The starting design is a 69-residue minibinder for which modelling finds no reliable resting place on its target, the probable carboxylesterase clz11 from Cochliobolus lunatus. Every structure here is computed, and every verdict on binding comes from a prediction about the interface rather than a measurement.

Target sequence: MAGDLWLVGDCTNHGGLSDAIIVSPDYRLLPEATGADIFDDVEAFWNWLHTSLPSLAQSYSWQAQPDLTRILCVGQSGGGSMAVHSALLHPEYSIKVIVSLYAPLYHNVPNLTVPRPRRILGTMPPPPRKAEGLIRSYIKQSKGSVRTGGNPFDMWELLLCLLQQGRLISLMNIKPDSRLDTPFLLRQVGKLPPLWLIHGEDDSVVGPSTICVHRVIF

Starting design: MSDDDLDFIFARVRFNGGRVEVEVEDVPASSRRRPPPIAAFDMGWDRLSDEERRAVVRFLLRLLDEVDA

Structure prediction before any mutation:
Amino acid sequence: MAGDLWLVGDCTNHGGLSDAIIVSPDYRLLPEATGADIFDDVEAFWNWLHTSLPSLAQSYSWQAQPDLTRILCVGQSGGGSMAVHSALLHPEYSIKVIVSLYAPLYHNVPNLTVPRPRRILGTMPPPPRKAEGLIRSYIKQSKGSVRTGGNPFDMWELLLCLLQQGRLISLMNIKPDSRLDTPFLLRQVGKLPPLWLIHGEDDSVVGPSTICVHRVIF
Amino acid sequence: MSDDDLDFIFARVRFNGGRVEVEVEDVPASSRRRPPPIAAFDMGWDRLSDEERRAVVRFLLRLLDEVDA
């Protein structure tokens, strides 16, 4: 699953050249990787941010320094899930605000688990037998490869097939990992920073809704 | 700082088999067109114009300021 994850930090400005620093990890993608792999990459990214980003600012002679006490975490789709899970798993990151754009937070829903021929993201995917064939062929062809980042539209047909066949969540969960268990994590967390959940009536991925903006304060 | 003069640094970080690779992009101030932040973000960072990127960053910084208030 593709999707941008951004950490947006305010910064101390030295001469008016920069007012913000935006850092975006290119984590590994489904179906080549698993959900556990993605969490490993995102956690490595956070560790890099805390241990290395200030030194990088010096190395590039930036006129601004990152303010790691004022971090906003924003993501779309898979990146939105990672934004929420970063705050759930790591209160020590001191994330000030989470913005999650149409993230698949509810994994056990029919649109994500039940094969259903339907219009998805404005496009009709191939018929079910062809869609499953495309998925199987891609996984076989890409066995052992690594894919990160990139334009989500480059793999559009594959994404539609994975969604239609309900394979996206099963591929994410192919290696069990407690970090993937959102209901369990929600029961364990005592507090989240302010959370903006944004969903559109583009319900083909995560379920029906009008474009809605929700602010959740815990 | 003026809303018209907002500037930022973008850094993309890639993890290739445990190696950290960083790409840094400076985005200077430019003339304003203000798309809705959702629509601009939904198109992906690499497809955004400078004006759209700045609009997204301004929106996000306002959210940070609001939380601190």

Each design is compared with the parent sequence, the best one so far. Target residues are always identified as such; all others are the binder's.

Q: What does Val20Trp + Asp68Ser do to the starting design?

A: It is predicted to weaken binding and is dropped. The second strand gains a bulky ring and the helix loses a negative charge, but with no dependable pose before or after, contacts cannot explain the result.

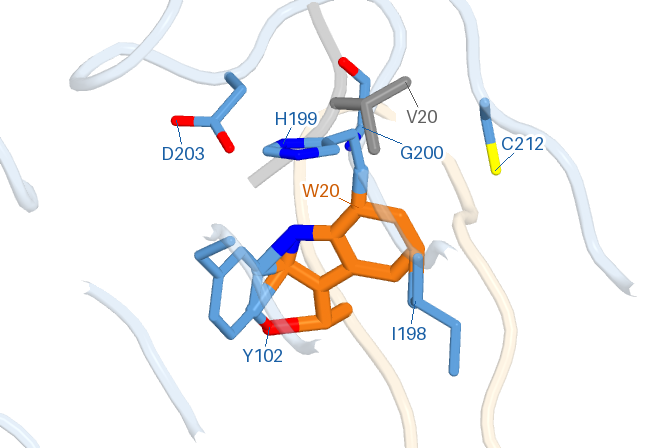
Val20Trp near target Tyr102, Ile198 and His199, with the old binder overlaid on the new pose, the old side chain gray, the new one orange and target residues blue. Only one of the repeated predictions is pictured each time, with dashes for its possible hydrogen bonds; only those that persist from model to model count as bonds in the text.

Q: How does Arg12Ile + Val56Met fare?

A: It scores below the parent sequence, which stays. A charged first-strand residue turns hydrophobic and a helix side chain lengthens. The binder's placement remains uncertain, leaving no structural explanation.

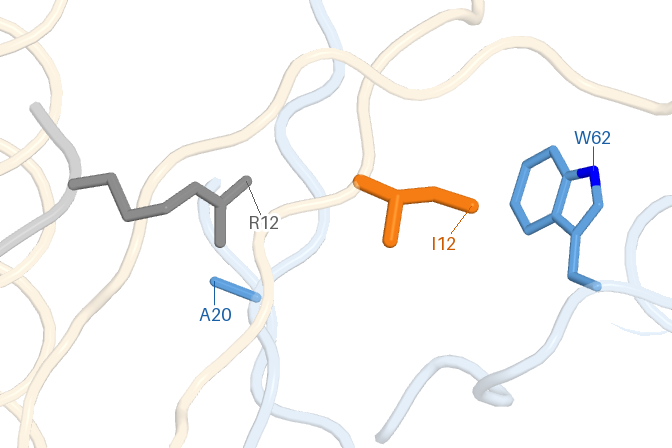
Arg12Ile with target Ala20 and Trp62, the old binder overlaid on the new pose.

Q: What happens with Leu6Val + Trp45Phe?

A: Predicted binding is stronger, and both replacements are kept. A credible pose appears, with first-strand Val6 against target Asp19. Loop residue Phe45 lies on hydrophobic target Trp6 and Ile22, and its backbone hydrogen-bonds to target Asp4. Either replacement could be responsible.

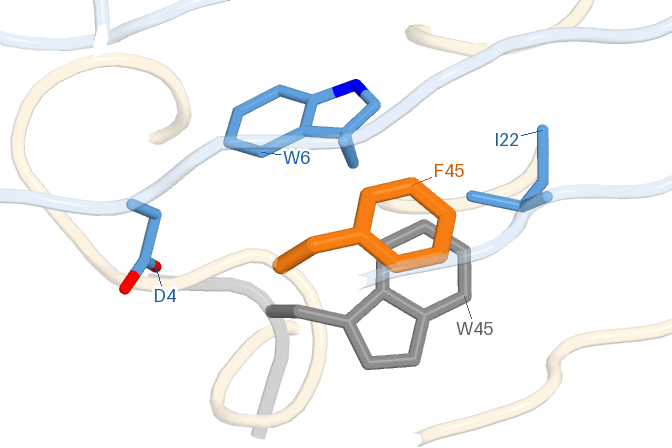
Trp45Phe with target Asp4, Trp6 and Ile22.

Q: What about Pro37Val + Ala39Val, in the third strand?

A: This design scores far above the parent sequence and succeeds it. Neither position had a lasting contact before. Now the pose shifts: Val37 nestles against target Leu53, Pro66 and Leu68, and Val39 against target Pro25, Phe45 and Trp46. Their backbones pair with target Arg70, Leu72 and Val74. Valine favors strands and has the backbone NH that proline lacks, so the pair probably helps both strand pairing and hydrophobic burial.

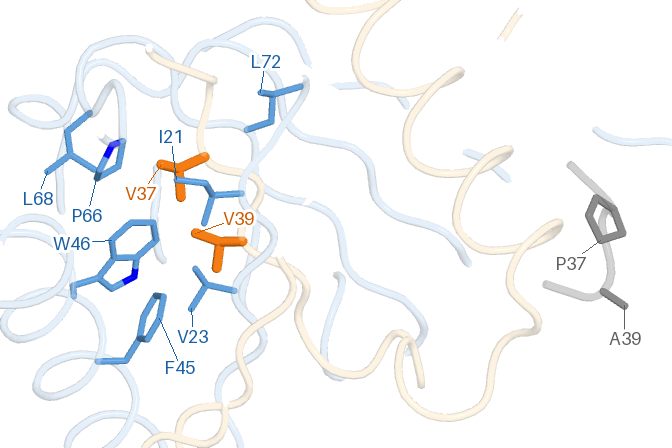
Pro37Val + Ala39Val with target Phe45, Trp46, Pro66 and Leu72, the old binder overlaid on the new pose.

Q: What is the effect of Ser30Arg + Pro35Ile + Ala40Glu?

A: Predicted binding is about the same, so the parent sequence stays. In the loop, Arg30 hydrogen-bonds to the backbone of target Asn13 and His14, and Ile35 adds a backbone bond to target Gln65. Third-strand Glu40 still pairs with target Val23. Losses elsewhere, including Arg14's bond to target Thr148, may offset the gains.

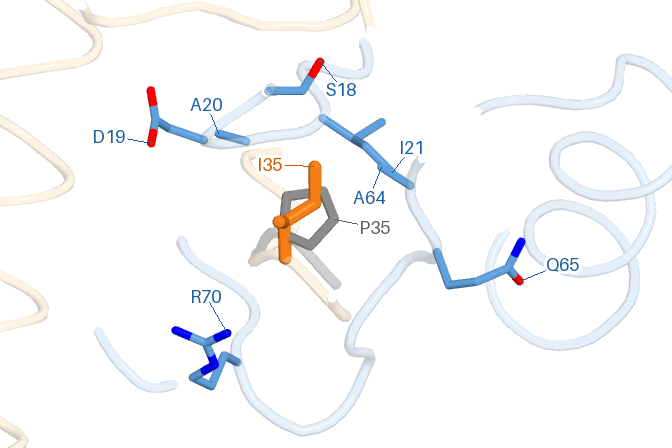
Pro35Ile with target Asp19, Ile21, Ala64 and Gln65.

Q: How does Ala40Glu + Phe41Ile compare?

A: It probably underperforms in silico and is set aside. Phe41 occupied a pocket including target Pro25, Trp46 and Met82, whereas Ile41 here meets only target Ile22. Both replaced positions lose their backbone bonds to the target, suggesting that the third strand sits less well with this combination.

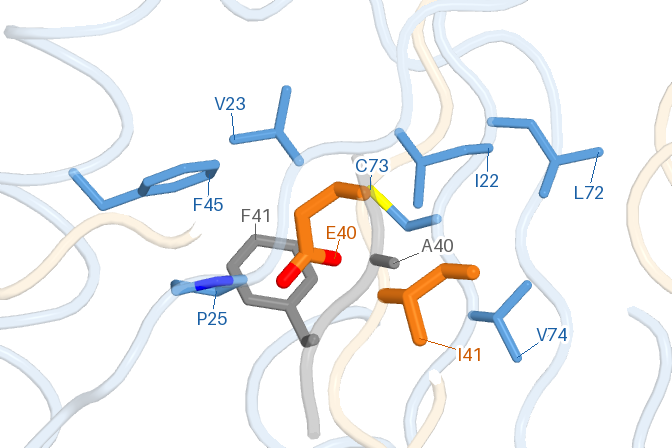
Ala40Glu + Phe41Ile with target Ile22, Val23, Pro25 and Val74, the old binder overlaid on the new pose.

Q: What comes of Val13Tyr + Asn16Tyr, in the first strand?

A: Predicted binding is weaker, and neither is kept. Tyr13 retains valine's contact with target Trp48 and adds target Pro25 and Phe45, while Tyr16 rests on target Val146 and Thr148. However, Asp7 loses its backbone bonds to target Asp19, so accommodating the rings may disturb the strand's other end.

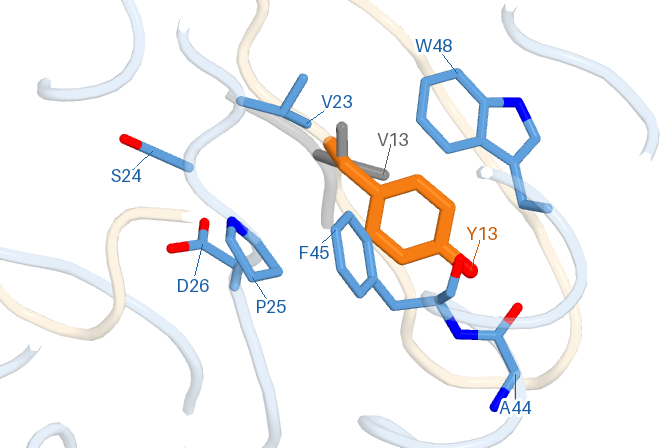
Val13Tyr with target Pro25, Phe45 and Trp48.

Q: And the loop replacements Asp26Glu + Ala29Leu + Pro35Ile?

A: The design scores below the parent sequence and is discarded. Glu26 only grazes the target, Leu29 finds target Asp19, and Ile35 adds a backbone bond to target Gln65. Asp7 again loses its backbone bonds to target Asp19, which may outweigh these additions.

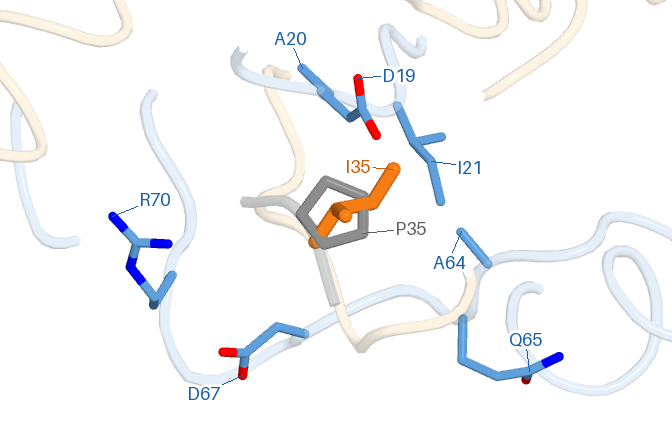
Pro35Ile with target Ala20, Ile21, Gln65 and Asp67.

Q: What does Ala11Val + Phe15Met + Phe41Ile do?

A: It is predicted to strengthen binding and becomes the parent sequence. In the first strand, Val11 keeps alanine's backbone pairing and adds packing against target Val23, while Met15 covers part of phenylalanine's old patch, target Asp41, Ala44 and Phe45. This time Ile41 stays in the pocket by target Pro25 and Met82, still paired with target Val74 and Gln76. The hydrophobic fit may be better overall, though no single replacement can be credited.

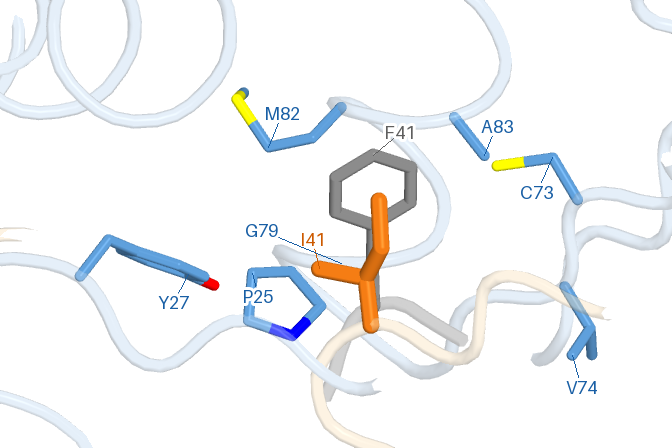
Phe41Ile with target Pro25, Tyr27, Cys73 and Met82.

Q: How does Phe10Tyr + Ala29Leu + Phe59Arg + Asp65Glu perform?

A: It outperforms the parent sequence in silico, and all four carry forward. Tyr10 lies on target Ile22 and Ser24 as phenylalanine did, and Leu29 gains target Asp19. In the helix, neither Arg59 nor Glu65 holds a steady target contact, and Asp65's salt bridge to target Arg70 is gone, although Val67 now reaches target Trp196. These contacts do not clearly explain the gain.

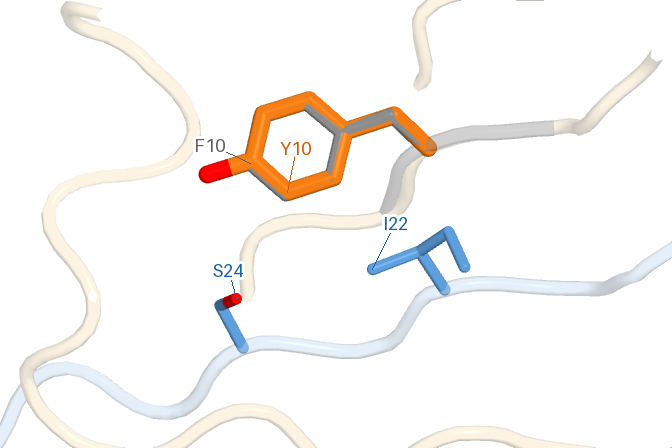
Phe10Tyr with target Ile22 and Ser24.

Q: What follows from Pro36Val + Ala40Gln?

A: The pair is predicted to weaken binding and is dropped. Val36 adds a backbone bond to target Asp19, and the Gln40 side chain hydrogen-bonds to target Ser24. Meanwhile Leu29, Ser30 and Ser31 lose contacts with target Asp19, so the cost may lie in a rearranged loop.

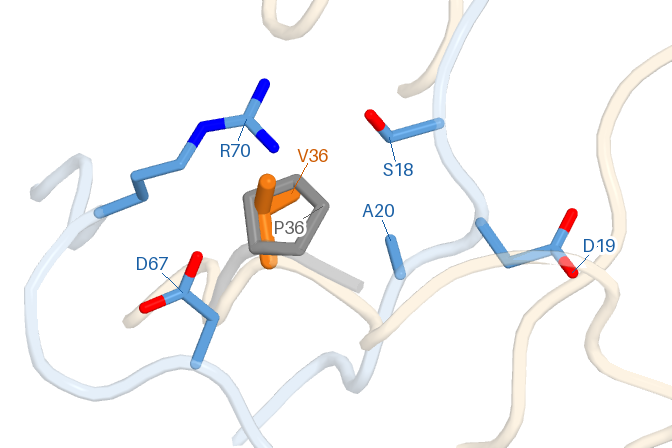
Pro36Val with target Asp19, Ala20 and Arg70.

Q: Where does Arg33Gly + Pro35Ile + Ala40Glu land?

A: It scores roughly level with the parent sequence, which stays. Arg33 only brushed the target, whereas Gly33 and Ile35 both form backbone bonds with target Gln65. Glu40 preserves the pairing with target Val23. The extra loop bonds seem to add little.

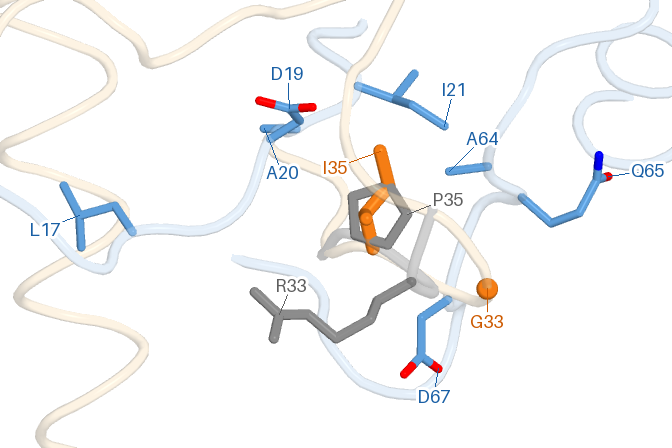
Arg33Gly + Pro35Ile with target Ala64, Gln65 and Asp67.

Q: What about Arg14Ser + Pro36Tyr + Ile41Leu + Val67Tyr?

A: Predicted binding hardly moves, and none is retained. Ser14 gives up arginine's hydrogen bond to target Thr148, while Tyr36 adds a backbone bond to target Asp19 and Tyr67 hydrogen-bonds to target Trp196 and Arg215. Leu41 fills much the same pocket as isoleucine, consistent with their similar size. Gains and losses may cancel.

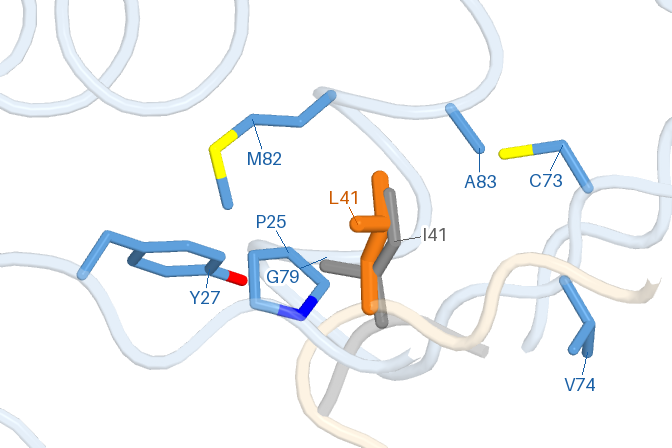
Ile41Leu with target Pro25, Cys73, Met82 and Ala83.

Q: How does Asp7Gly + Arg14Pro + Ser30Arg + Met43Phe turn out?

A: It roughly ties in silico, leaving the parent sequence in place. Gly7 removes a negative charge close to target Asp19, but the side-chain hydrogen bonds from positions 14 and 30 to target Thr148 and Asp19 vanish, perhaps cancelling that relief. Loop residue Phe43 touches target Val74 and Leu101, as methionine did.

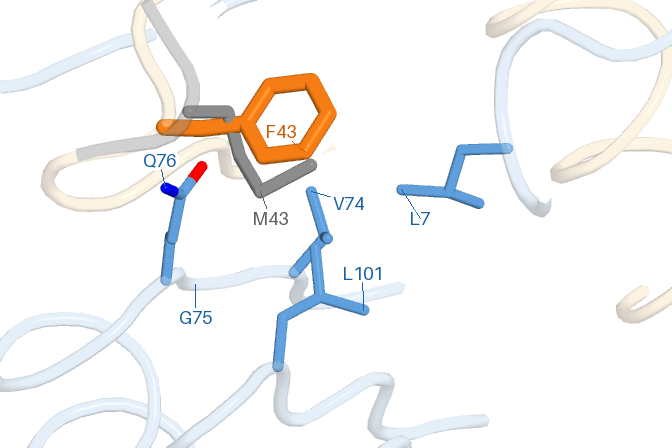
Met43Phe with target Leu7, Val74 and Leu101.

Q: What happens with Ile38Val + Ile41Phe?

A: Predicted binding is weaker, so both isoleucines stay. Val38 meets target Ile22 and Leu72 with a smaller side chain. Phe41 gains target Val42, Trp46 and Ala83 but loses target Tyr27 and Cys73. Backbone pairing survives at both positions, so side-chain fit or lost loop contacts with target Asp19 may be the cause.

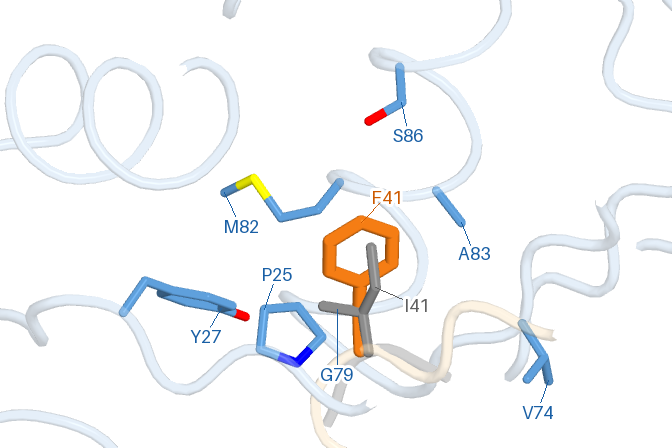
Ile41Phe with target Pro25, Tyr27, Met82 and Ala83.

Q: What is the effect of Met15Phe + Pro35Arg + Ile41Ala?

A: The design scores far below the parent sequence and is discarded. Phe15 keeps methionine's contacts, but Arg35 trades proline's packing around target Ile21 and Ala64 for a salt bridge with target Asp67. The pose shifts, and Ala41 pairs with target Val23 instead of target Val74 and Gln76. Losing hydrophobic anchors at 35 and 41 plausibly lets the strand slip, though their shares cannot be separated.

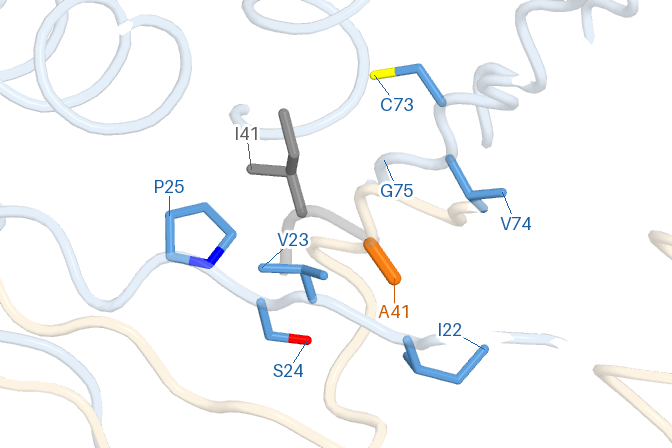
Ile41Ala with target Val23, Ser24, Pro25 and Val74.

Q: How does Val11Leu + Val39Trp + Leu61Ser fare?

A: It underperforms in silico and is not kept. Leu11 exchanges target Leu56 for target Ile21, and Trp39 spreads onto target Val23, Pro25 and Leu49. In the helix, Ser61 swaps packing against target Ser18 and Ala20 for a hydrogen bond to the backbone of target Asp19. Crowding by tryptophan or the lost helix packing could each contribute.

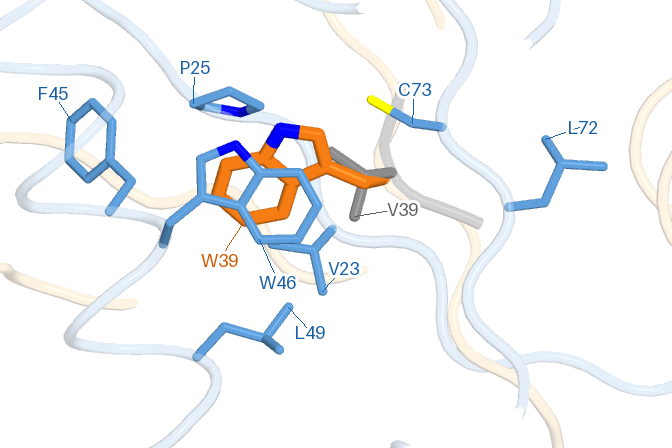
Val39Trp with target Val23, Phe45, Trp46 and Leu49.

Q: What does Pro35Ile + Ala40Met + Asp42Gly + Met43Phe do?

A: Predicted binding is essentially unchanged, and the parent sequence stays. Ile35 keeps proline's packing, Met40 adds target Ile22 and Val74, and Phe43 gains a backbone bond to target Gly150. Gly42 loses aspartate's hydrogen bonds to target Tyr27 and Gly79, possibly balancing those gains.

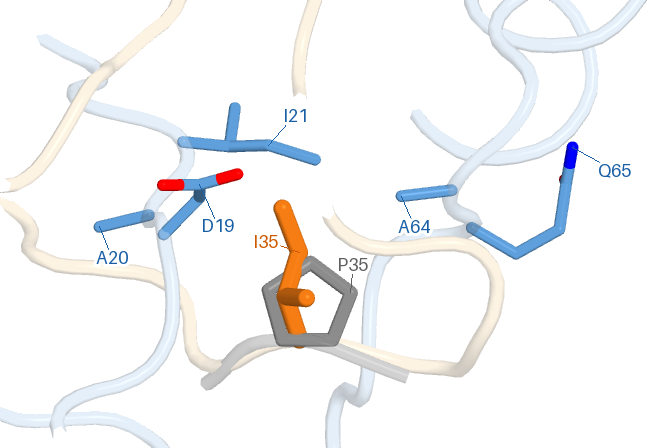
Pro35Ile with target Asp19, Ala20, Ile21 and Ala64.

The best design overall carries Leu6Val + Phe10Tyr + Ala11Val + Phe15Met + Ala29Leu + Pro37Val + Ala39Val + Phe41Ile + Trp45Phe + Phe59Arg + Asp65Glu. It scores far above the start and has a confidently predicted interface.

Its sequence: MSDDDVDFIYVRVRMNGGRVEVEVEDVPLSSRRRPPVIVAIDMGFDRLSDEERRAVVRRLLRLLEEVDA

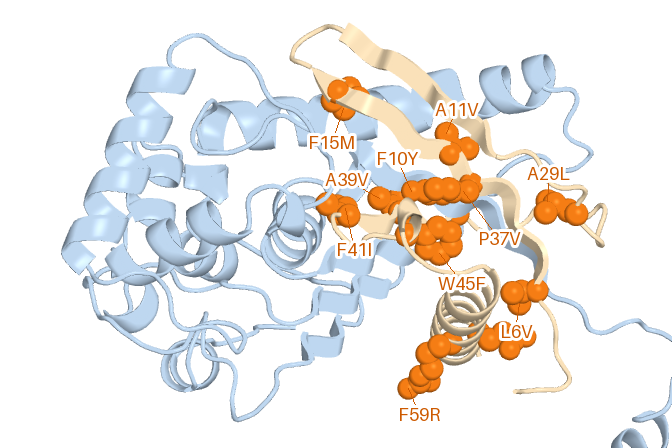
The whole final complex, with the target pale blue, the binder pale orange and side chains that differ from the start as orange spheres.

The predictions favor a binder that pairs its strands with the target's and backs those hydrogen bonds with hydrophobic packing. The first strand runs along target Ser18 to Asp26, while the third lies between target Ile21 to Val23 and target Arg70 to Gln76. Valines at 37 and 39, which together bring the largest predicted gain, suit that third strand. Position 41 appears to prefer a medium aliphatic side chain, isoleucine or leucine, for the pocket by target Pro25, Cys73 and Met82. Moderate hydrophobic residues at 11, 13 and 15 cover the target's helical surface around Phe45, Trp48 and Leu56. Around this core, Pro35 packs against target Ile21, Val67 meets target Trp196, and Asp68 forms salt bridges with target Arg70 and Lys96.

The predictions disfavor combinations that put alanine at 41 with arginine at 35, add large rings at 13 or 39, or disrupt strand pairing, although each warning comes from replacements made in groups. Extra loop hydrogen bonds and longer side chains at 40 bring no consistent predicted benefit.